The surface that this nanobody covered in its starting model was a patch of strands and adjoining loops on the U6 snRNA-associated Sm-like protein LSm3, where exposed hydrophobic side chains lay alongside several arginines.

The target sequence was: MADEVDQQQTTNTVEEPLDLIRLSLDERIYVKMRNDRELRGRLHAYDQHLNMILGDVEETVTTIEIDEETYEEIYKSTKRNIPMLFVRGDGVVLVAPPLRVG

The nanobody began as: QVQLVESGGGLVQAGGSLRLSCAASGYTDNILFMGWFRQAPGKEREGVAAMDSESGITLYADSVKGRFTISRDKGKNTVYLQMDSLKPEDTATYYCAAPVQLSSGDYSGHWGQGTQVTVSS

The predicted pose of the binder on its target:
Amino acid sequence: MADEVDQQQTTNTVEEPLDLIRLSLDERIYVKMRNDRELRGRLHAYDQHLNMILGDVEETVTTIEIDEETYEEIYKSTKRNIPMLFVRGDGVVLVAPPLRVG
Amino acid sequence: QVQLVESGGGLVQAGGSLRLSCAASGYTDNILFMGWFRQAPGKEREGVAAMDSESGITLYADSVKGRFTISRDKGKNTVYLQMDSLKPEDTATYYCAAPVQLSSGDYSGHWGQGTQVTVSS
């Protein structure tokens, strides 16, 4: 008869992206954005809306072109280095912690 | 070319306040955001606060939330960092940063010379 103790707690999906980002503070992080844009950089700061400041960023943008003769999809990637970047959280698709590989 | 000039650093006792200023001059139309970083001796430079130039969205490091406030002067490329309830661990050189996107599409990061903040107990 004590059913009213079911106060809402965090849903099973609400905090998981922020937990991963918190563990990545001052470390490198992978961020996939909308528009086939991928970022790898050092996480300097973040907030609850997934806004982030990244440093020493490698940006990869992938575009698809159609070969006019074969009609095959051709994937092209452009990389650039960005010293500092403000990432708006509303464009973030996926975050991942850095891999620790020797 | 963008030039950044910080001011407002100094020596203050714990619990005190300081207000830092960063004035940007030169070709400022392409500034992506303005922000504050800090570096203590023997540590890496860390982000403190930032304001996105287009949207005005602000972002704070957890260690300063509720104590520091970033703000911007309307019509000027000047940002401020109001630092309240200062602690000894806030002791660092504070740098203003203003990254820009060049006409080539490449990015250039611009830093000020830094201003020292020392918080004594």

Residues were numbered sequentially along each chain, with no antibody scheme. At the start, the binder's Phe33 in CDR1 and Ala50 and Leu59 in CDR2 gathered around the target's Phe86. Its framework residues Phe37 and Trp111 met the target's Met84, and CDR3 reached the target's Arg80 and Ile82.

Structures and outcomes alike were computed, with each verdict coming from a predicted interface and none from an experiment. Each round altered the best design so far, called the parent.

Round one combined Ser55Arg, Tyr107Arg and His110Phe, and ranked far lower than the start. Tyr107 in CDR3 had rested on the target's Arg80 and Ile82, while Ser55 and His110 only grazed its Arg88 and Met84, respectively. New positive charges near those arginines may have been repelled, but the variant could not be placed reliably, and no change was isolated.

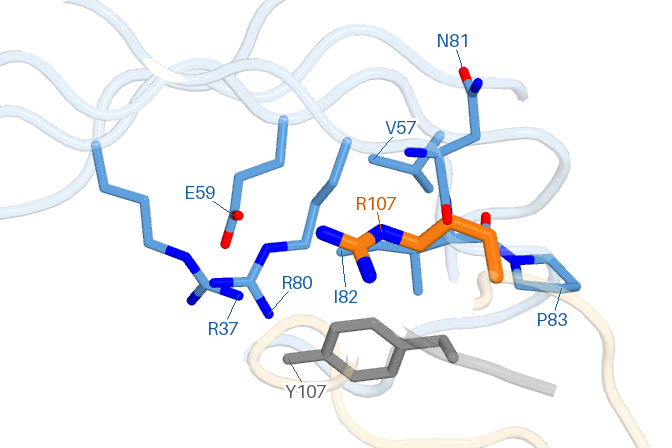
Tyr107Arg is overlaid on the parent's pose near target Arg80 and Ile82, with the old side chain gray, the new one orange and target residues blue. Dashes in these pictures mark polar contacts in a single prediction; only those that persist from model to model count as bonds in the text.

In round two, Ile57Leu underperformed in silico. This CDR2 isoleucine had touched the target's Phe86, and with leucine the binding pose became uncertain. Since the two are equal in size, the position of the branch may have mattered.

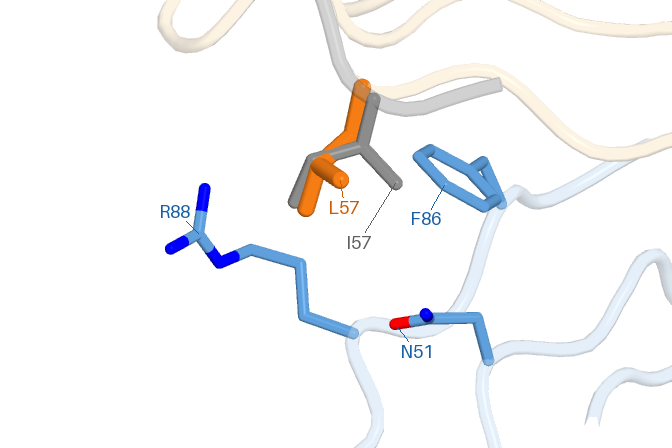
Ile57Leu is shown with target Asn51, Phe86 and Arg88.

Round three, Gly35Leu in CDR1, outperformed the start in silico and became the parent. Glycine had made no lasting contact, whereas leucine reached the target's Met84, plausibly filling a hydrophobic gap. The binder's Asp52 and Asp106 also gained salt bridges to the target's Arg88 and Arg80, respectively, although some packing by the binder's Phe33, Glu44 and Ile57 was lost.

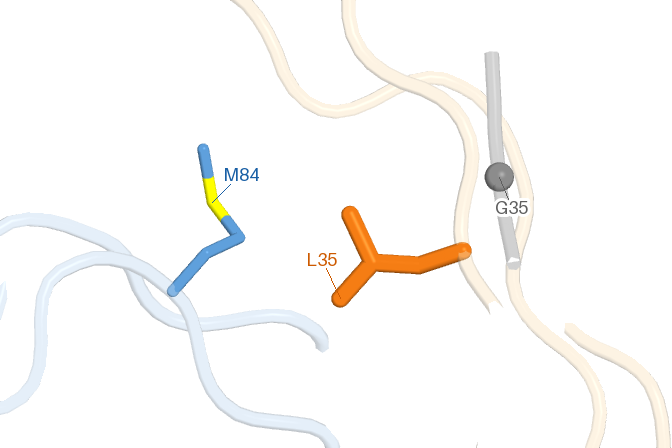
Gly35Leu appears beside target Met84.

Ala50Asn, in round four, was predicted to be very damaging. The alanine had nestled against the target's Ile53 and Phe86, where a larger, polar amide probably fitted poorly. No dependable pose emerged.

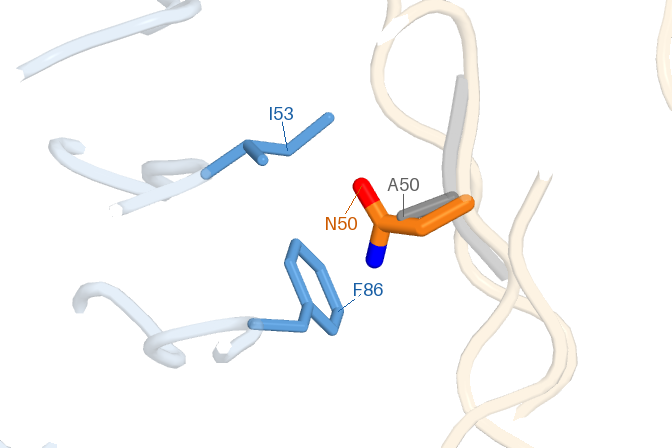
Ala50Asn is overlaid on the parent's pose beside target Ile53 and Phe86.

Round five brought together Ala50Leu, Leu59Met and Tyr107His, and ranked far lower. In the parent, Ala50 and Leu59 shared the target's Ile53 and Phe86, and Tyr107 lay on its Ile82. Crowding in CDR2 was one possible cause, but the variant's placement was too uncertain to tell.

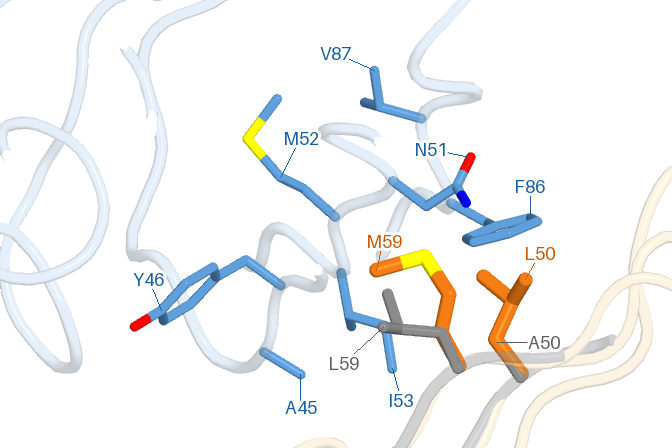
Leu59Met and Ala50Leu are superimposed on the parent's pose near target Met52, Ile53 and Phe86.

Round six tried Leu59Asn alone, which underperformed badly in silico. Leucine had spanned the target's Ala45 to Asp47, Asn51 to Ile53, and Phe86. Asparagine is similar in outline but polar, so the absence of a trustworthy pose suggested that this patch needed hydrophobic cover.

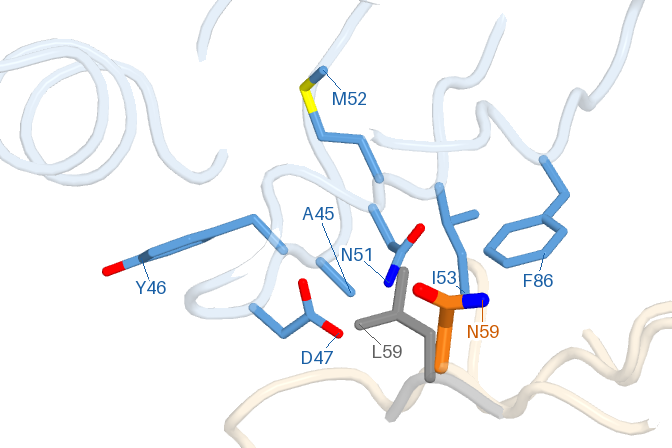
Leu59Asn is laid onto the parent's pose among target Ala45, Tyr46, Ile53 and Phe86.

With Phe33Leu, Leu59Ile and Asp106Gly, round seven ranked far below the parent. These changes removed a ring from the target's Leu85 and Phe86, reshaped the broad CDR2 contact and deleted the salt bridge to the target's Arg80. Any of them could have left the pose unresolved.

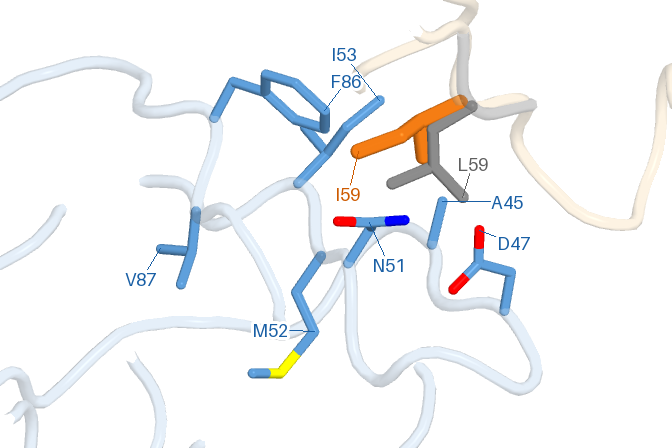
Leu59Ile is overlaid on the parent's pose near target Ala45, Ile53 and Phe86.

In round eight, Pro99Glu was predicted to be highly advantageous, and it was carried forward. This CDR3 proline had merely brushed the target's Met84. Glutamate formed salt bridges with the target's Arg37 and Arg80, while the binder's Asp106 lost its own bridge to the latter. A negative charge between two arginines likely explained the gain.

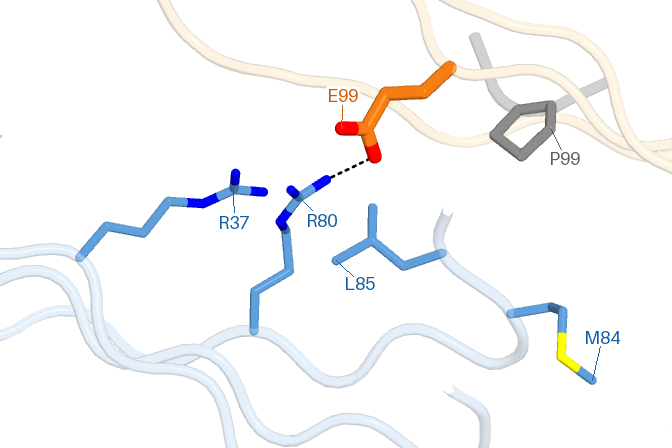
Pro99Glu is shown with target Arg37, Arg80, Met84 and Leu85.

Round nine, with Phe33Leu, Leu59Val and Tyr107Arg, greatly underperformed the new parent in silico. Two side chains on the target's Phe86 shrank, and a positive charge replaced a tyrosine that had skimmed its Arg80. Lost packing and repulsion were both plausible, with no reliable structure to distinguish them.

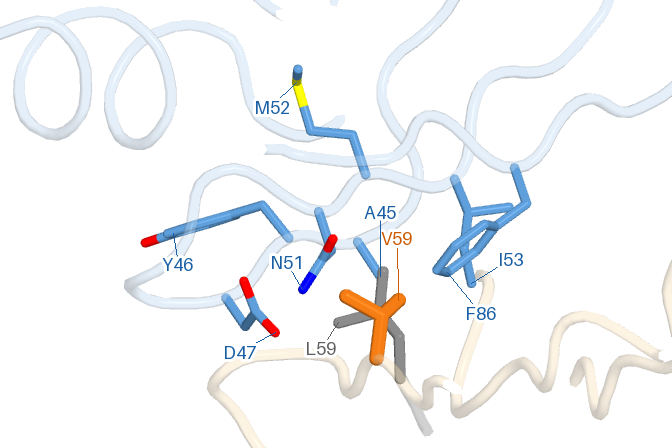
Leu59Val appears among target Ala45, Tyr46, Ile53 and Phe86.

Asp29Ser ranked lower in round ten. Neither side chain at this CDR1 position kept in touch with the target, so the contacts did not explain the result.

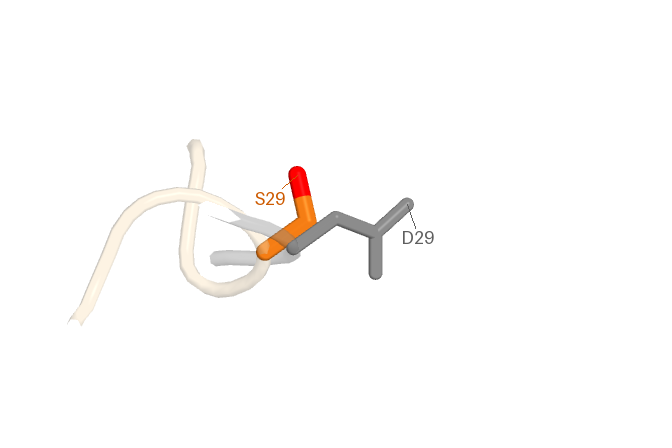
Asp29Ser is shown with no target residue near enough to draw.

Round eleven tested Phe33Gln, which was predicted to be damaging and was set aside. Glutamine still lay against the target's Phe86 and added a hydrogen bond to its backbone. However, binder positions 33 and 35 both lost their packing on the target's Leu85, and framework Arg45 let go of the target's Asp56 and Pro83. The new bond apparently did not repay those losses.

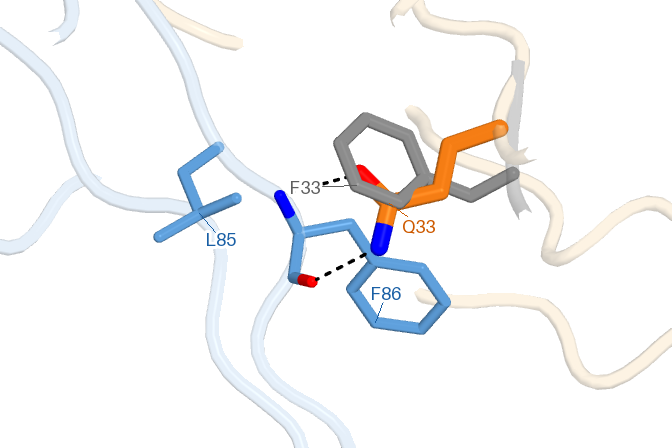
Phe33Gln is drawn beside target Leu85 and Phe86.

Round twelve joined Asn30Gly, Phe33Gln and Glu99Leu, and ranked higher, so all three entered the parent. Position 30 had no stable contact before or after, and Gln33 again bonded to the backbone of the target's Phe86. Leu99 traded the glutamate's salt bridges for glancing contact with the target's Ile82, Met84 and Leu85. Elsewhere, the binder's Phe37 settled onto the target's His44 and Ile53, and the binder's Ser55 hydrogen-bonded to the target's Arg88. Because Phe33Gln alone had ranked lower, the gain seemed to require one or both companions, perhaps through a shift in the overall fit.

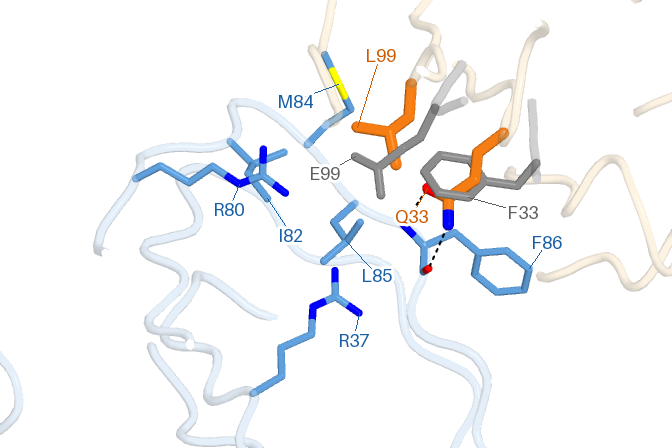
Phe33Gln and Glu99Leu are shown with target Arg37, Arg80, Ile82, Met84, Leu85 and Phe86.

In round thirteen, Leu35Ile, Ala50Ser and Tyr107Glu together underperformed by a wide margin in silico. Ile35 reached beyond the target's Met84 to its Leu85 and Phe86, and Ser50 brought a hydroxyl to the alanine's hydrophobic site. Glu107 scarcely met the target's Arg80, which tyrosine had held through packing and a backbone hydrogen bond. Neither wider contact nor an opposite charge had guaranteed a better design.

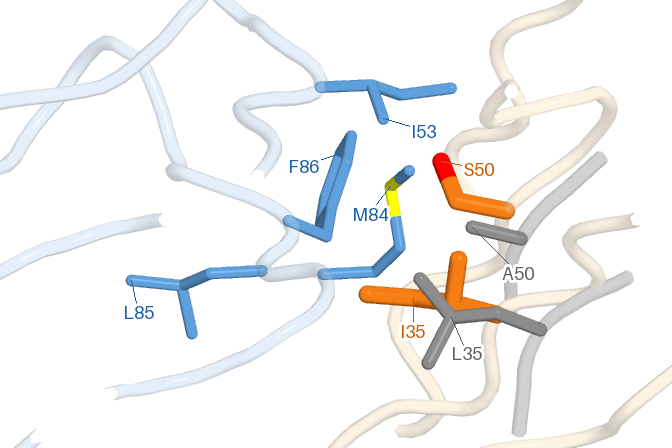
Leu35Ile and Ala50Ser appear with target Ile53, Met84, Leu85 and Phe86.

Gln33Leu, in round fourteen, was predicted to be severely damaging. Leucine could not supply the glutamine's side-chain hydrogen bond to the backbone of the target's Phe86, which may explain why no convincing pose was found.

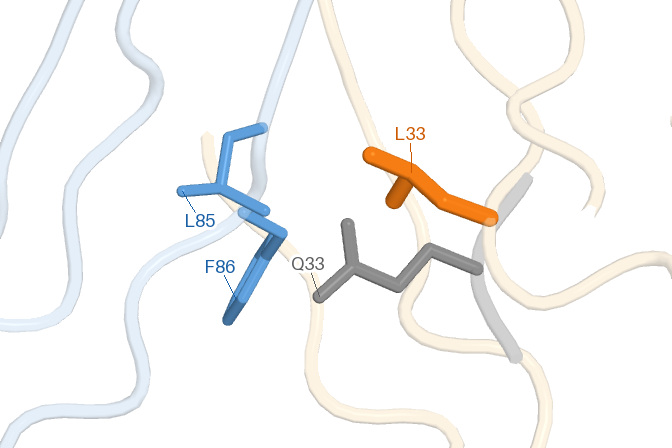
Gln33Leu is drawn beside target Leu85 and Phe86.

Round fifteen made Leu35Gly, Glu54Asp and Gly109Asn, and ranked much lower. Asn109 in CDR3 turned a faint touch into packing on the target's Pro83 and a hydrogen bond to the backbone of its Met84, while position 54 stayed unengaged. Gly35 gave up the leucine's contact with that methionine, a likely cost given round three, though not isolated here.

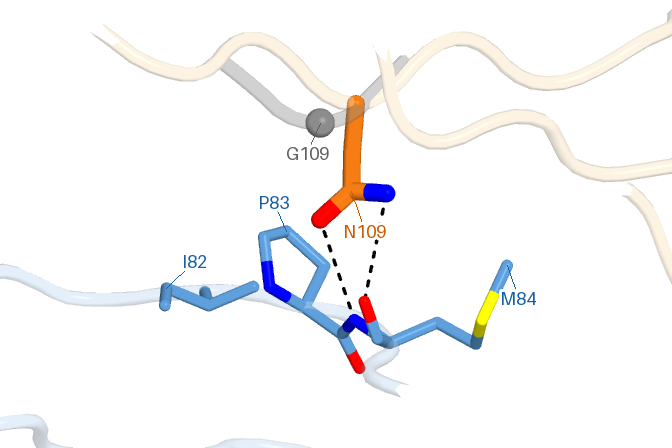
Gly109Asn is shown with target Ile82, Pro83 and Met84.

In round sixteen, Tyr107Trp was predicted to be tolerated, ranking about level with the parent, which was kept. Tryptophan lay on the target's Arg80 and Ile82 but lacked the earlier backbone hydrogen bond, so gain and loss may have cancelled.

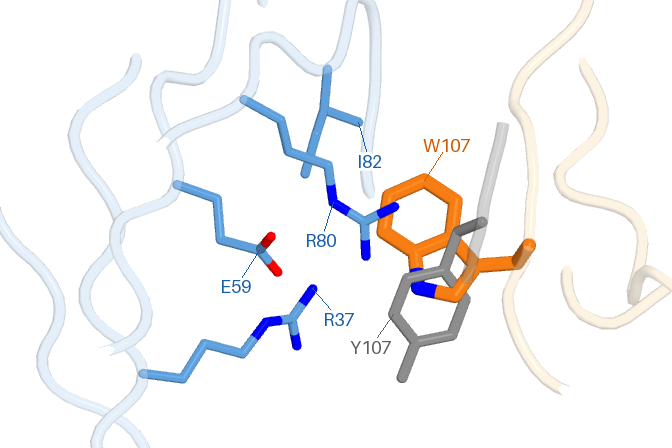
Tyr107Trp appears with target Arg37, Glu59, Arg80 and Ile82.

Leu35Gln underperformed in silico in round seventeen. Where leucine had pressed against the target's Met84, glutamine only grazed it and its hydrophobic neighbours, probably a poor setting for an amide. The binder's Ser55 and Ile57 also lost their hold on the target's Arg88.

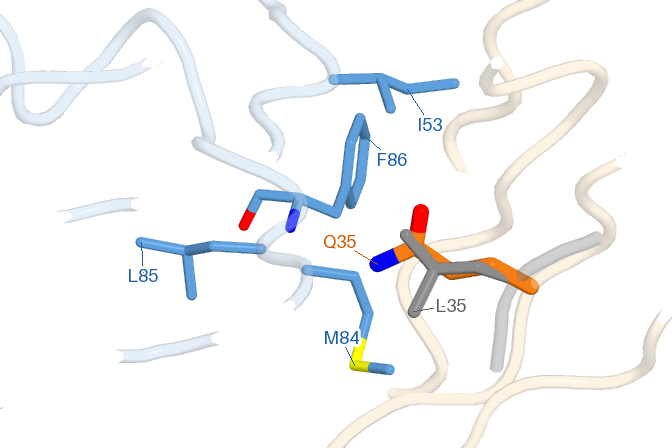
Leu35Gln is shown among target Ile53, Met84, Leu85 and Phe86.

The best design overall was therefore that of round twelve, differing from the start by Asn30Gly, Phe33Gln, Gly35Leu and Pro99Leu. It ranked far higher than the start, and its interface was predicted with confidence.

Its sequence was: QVQLVESGGGLVQAGGSLRLSCAASGYTDGILQMLWFRQAPGKEREGVAAMDSESGITLYADSVKGRFTISRDKGKNTVYLQMDSLKPEDTATYYCAALVQLSSGDYSGHWGQGTQVTVSS

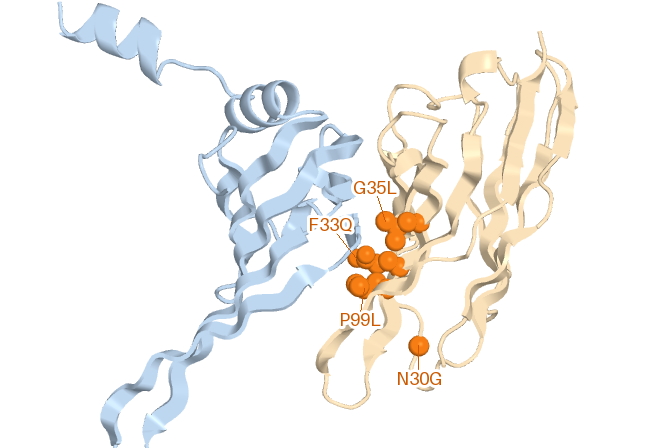
The whole final complex is shown with the target pale blue, the binder pale orange and the side chains that differ from the start as orange spheres.

Against this target, the predictions favored a closely fitted hydrophobic centre. The binder's Leu35, Phe37, Ala97 and Trp111 covered the target's Met84, while a small Ala50 and a leucine at 59 covered the target's Ile53 and Phe86. Isoleucine was preferred to leucine at binder position 57, and Gln33, with its bond to the target's backbone, was favored only alongside Gly30 and Leu99.

At the rim, the predictions favored partners for the target's arginines: the binder's Glu44 for Arg42, Asp52 and Ser55 for Arg88, and Asp106 with tyrosine or tryptophan at 107 for Arg80. Glutamate at binder position 99 was a large gain over proline, although the best design did without it. The things to avoid in the binder were polar side chains at 35, 50 or 59, glycine at 35 and leucine at 33. Bulk at 50, other hydrophobic residues at 59 and charge at 107 also looked unfavorable, though they were tried only in combinations.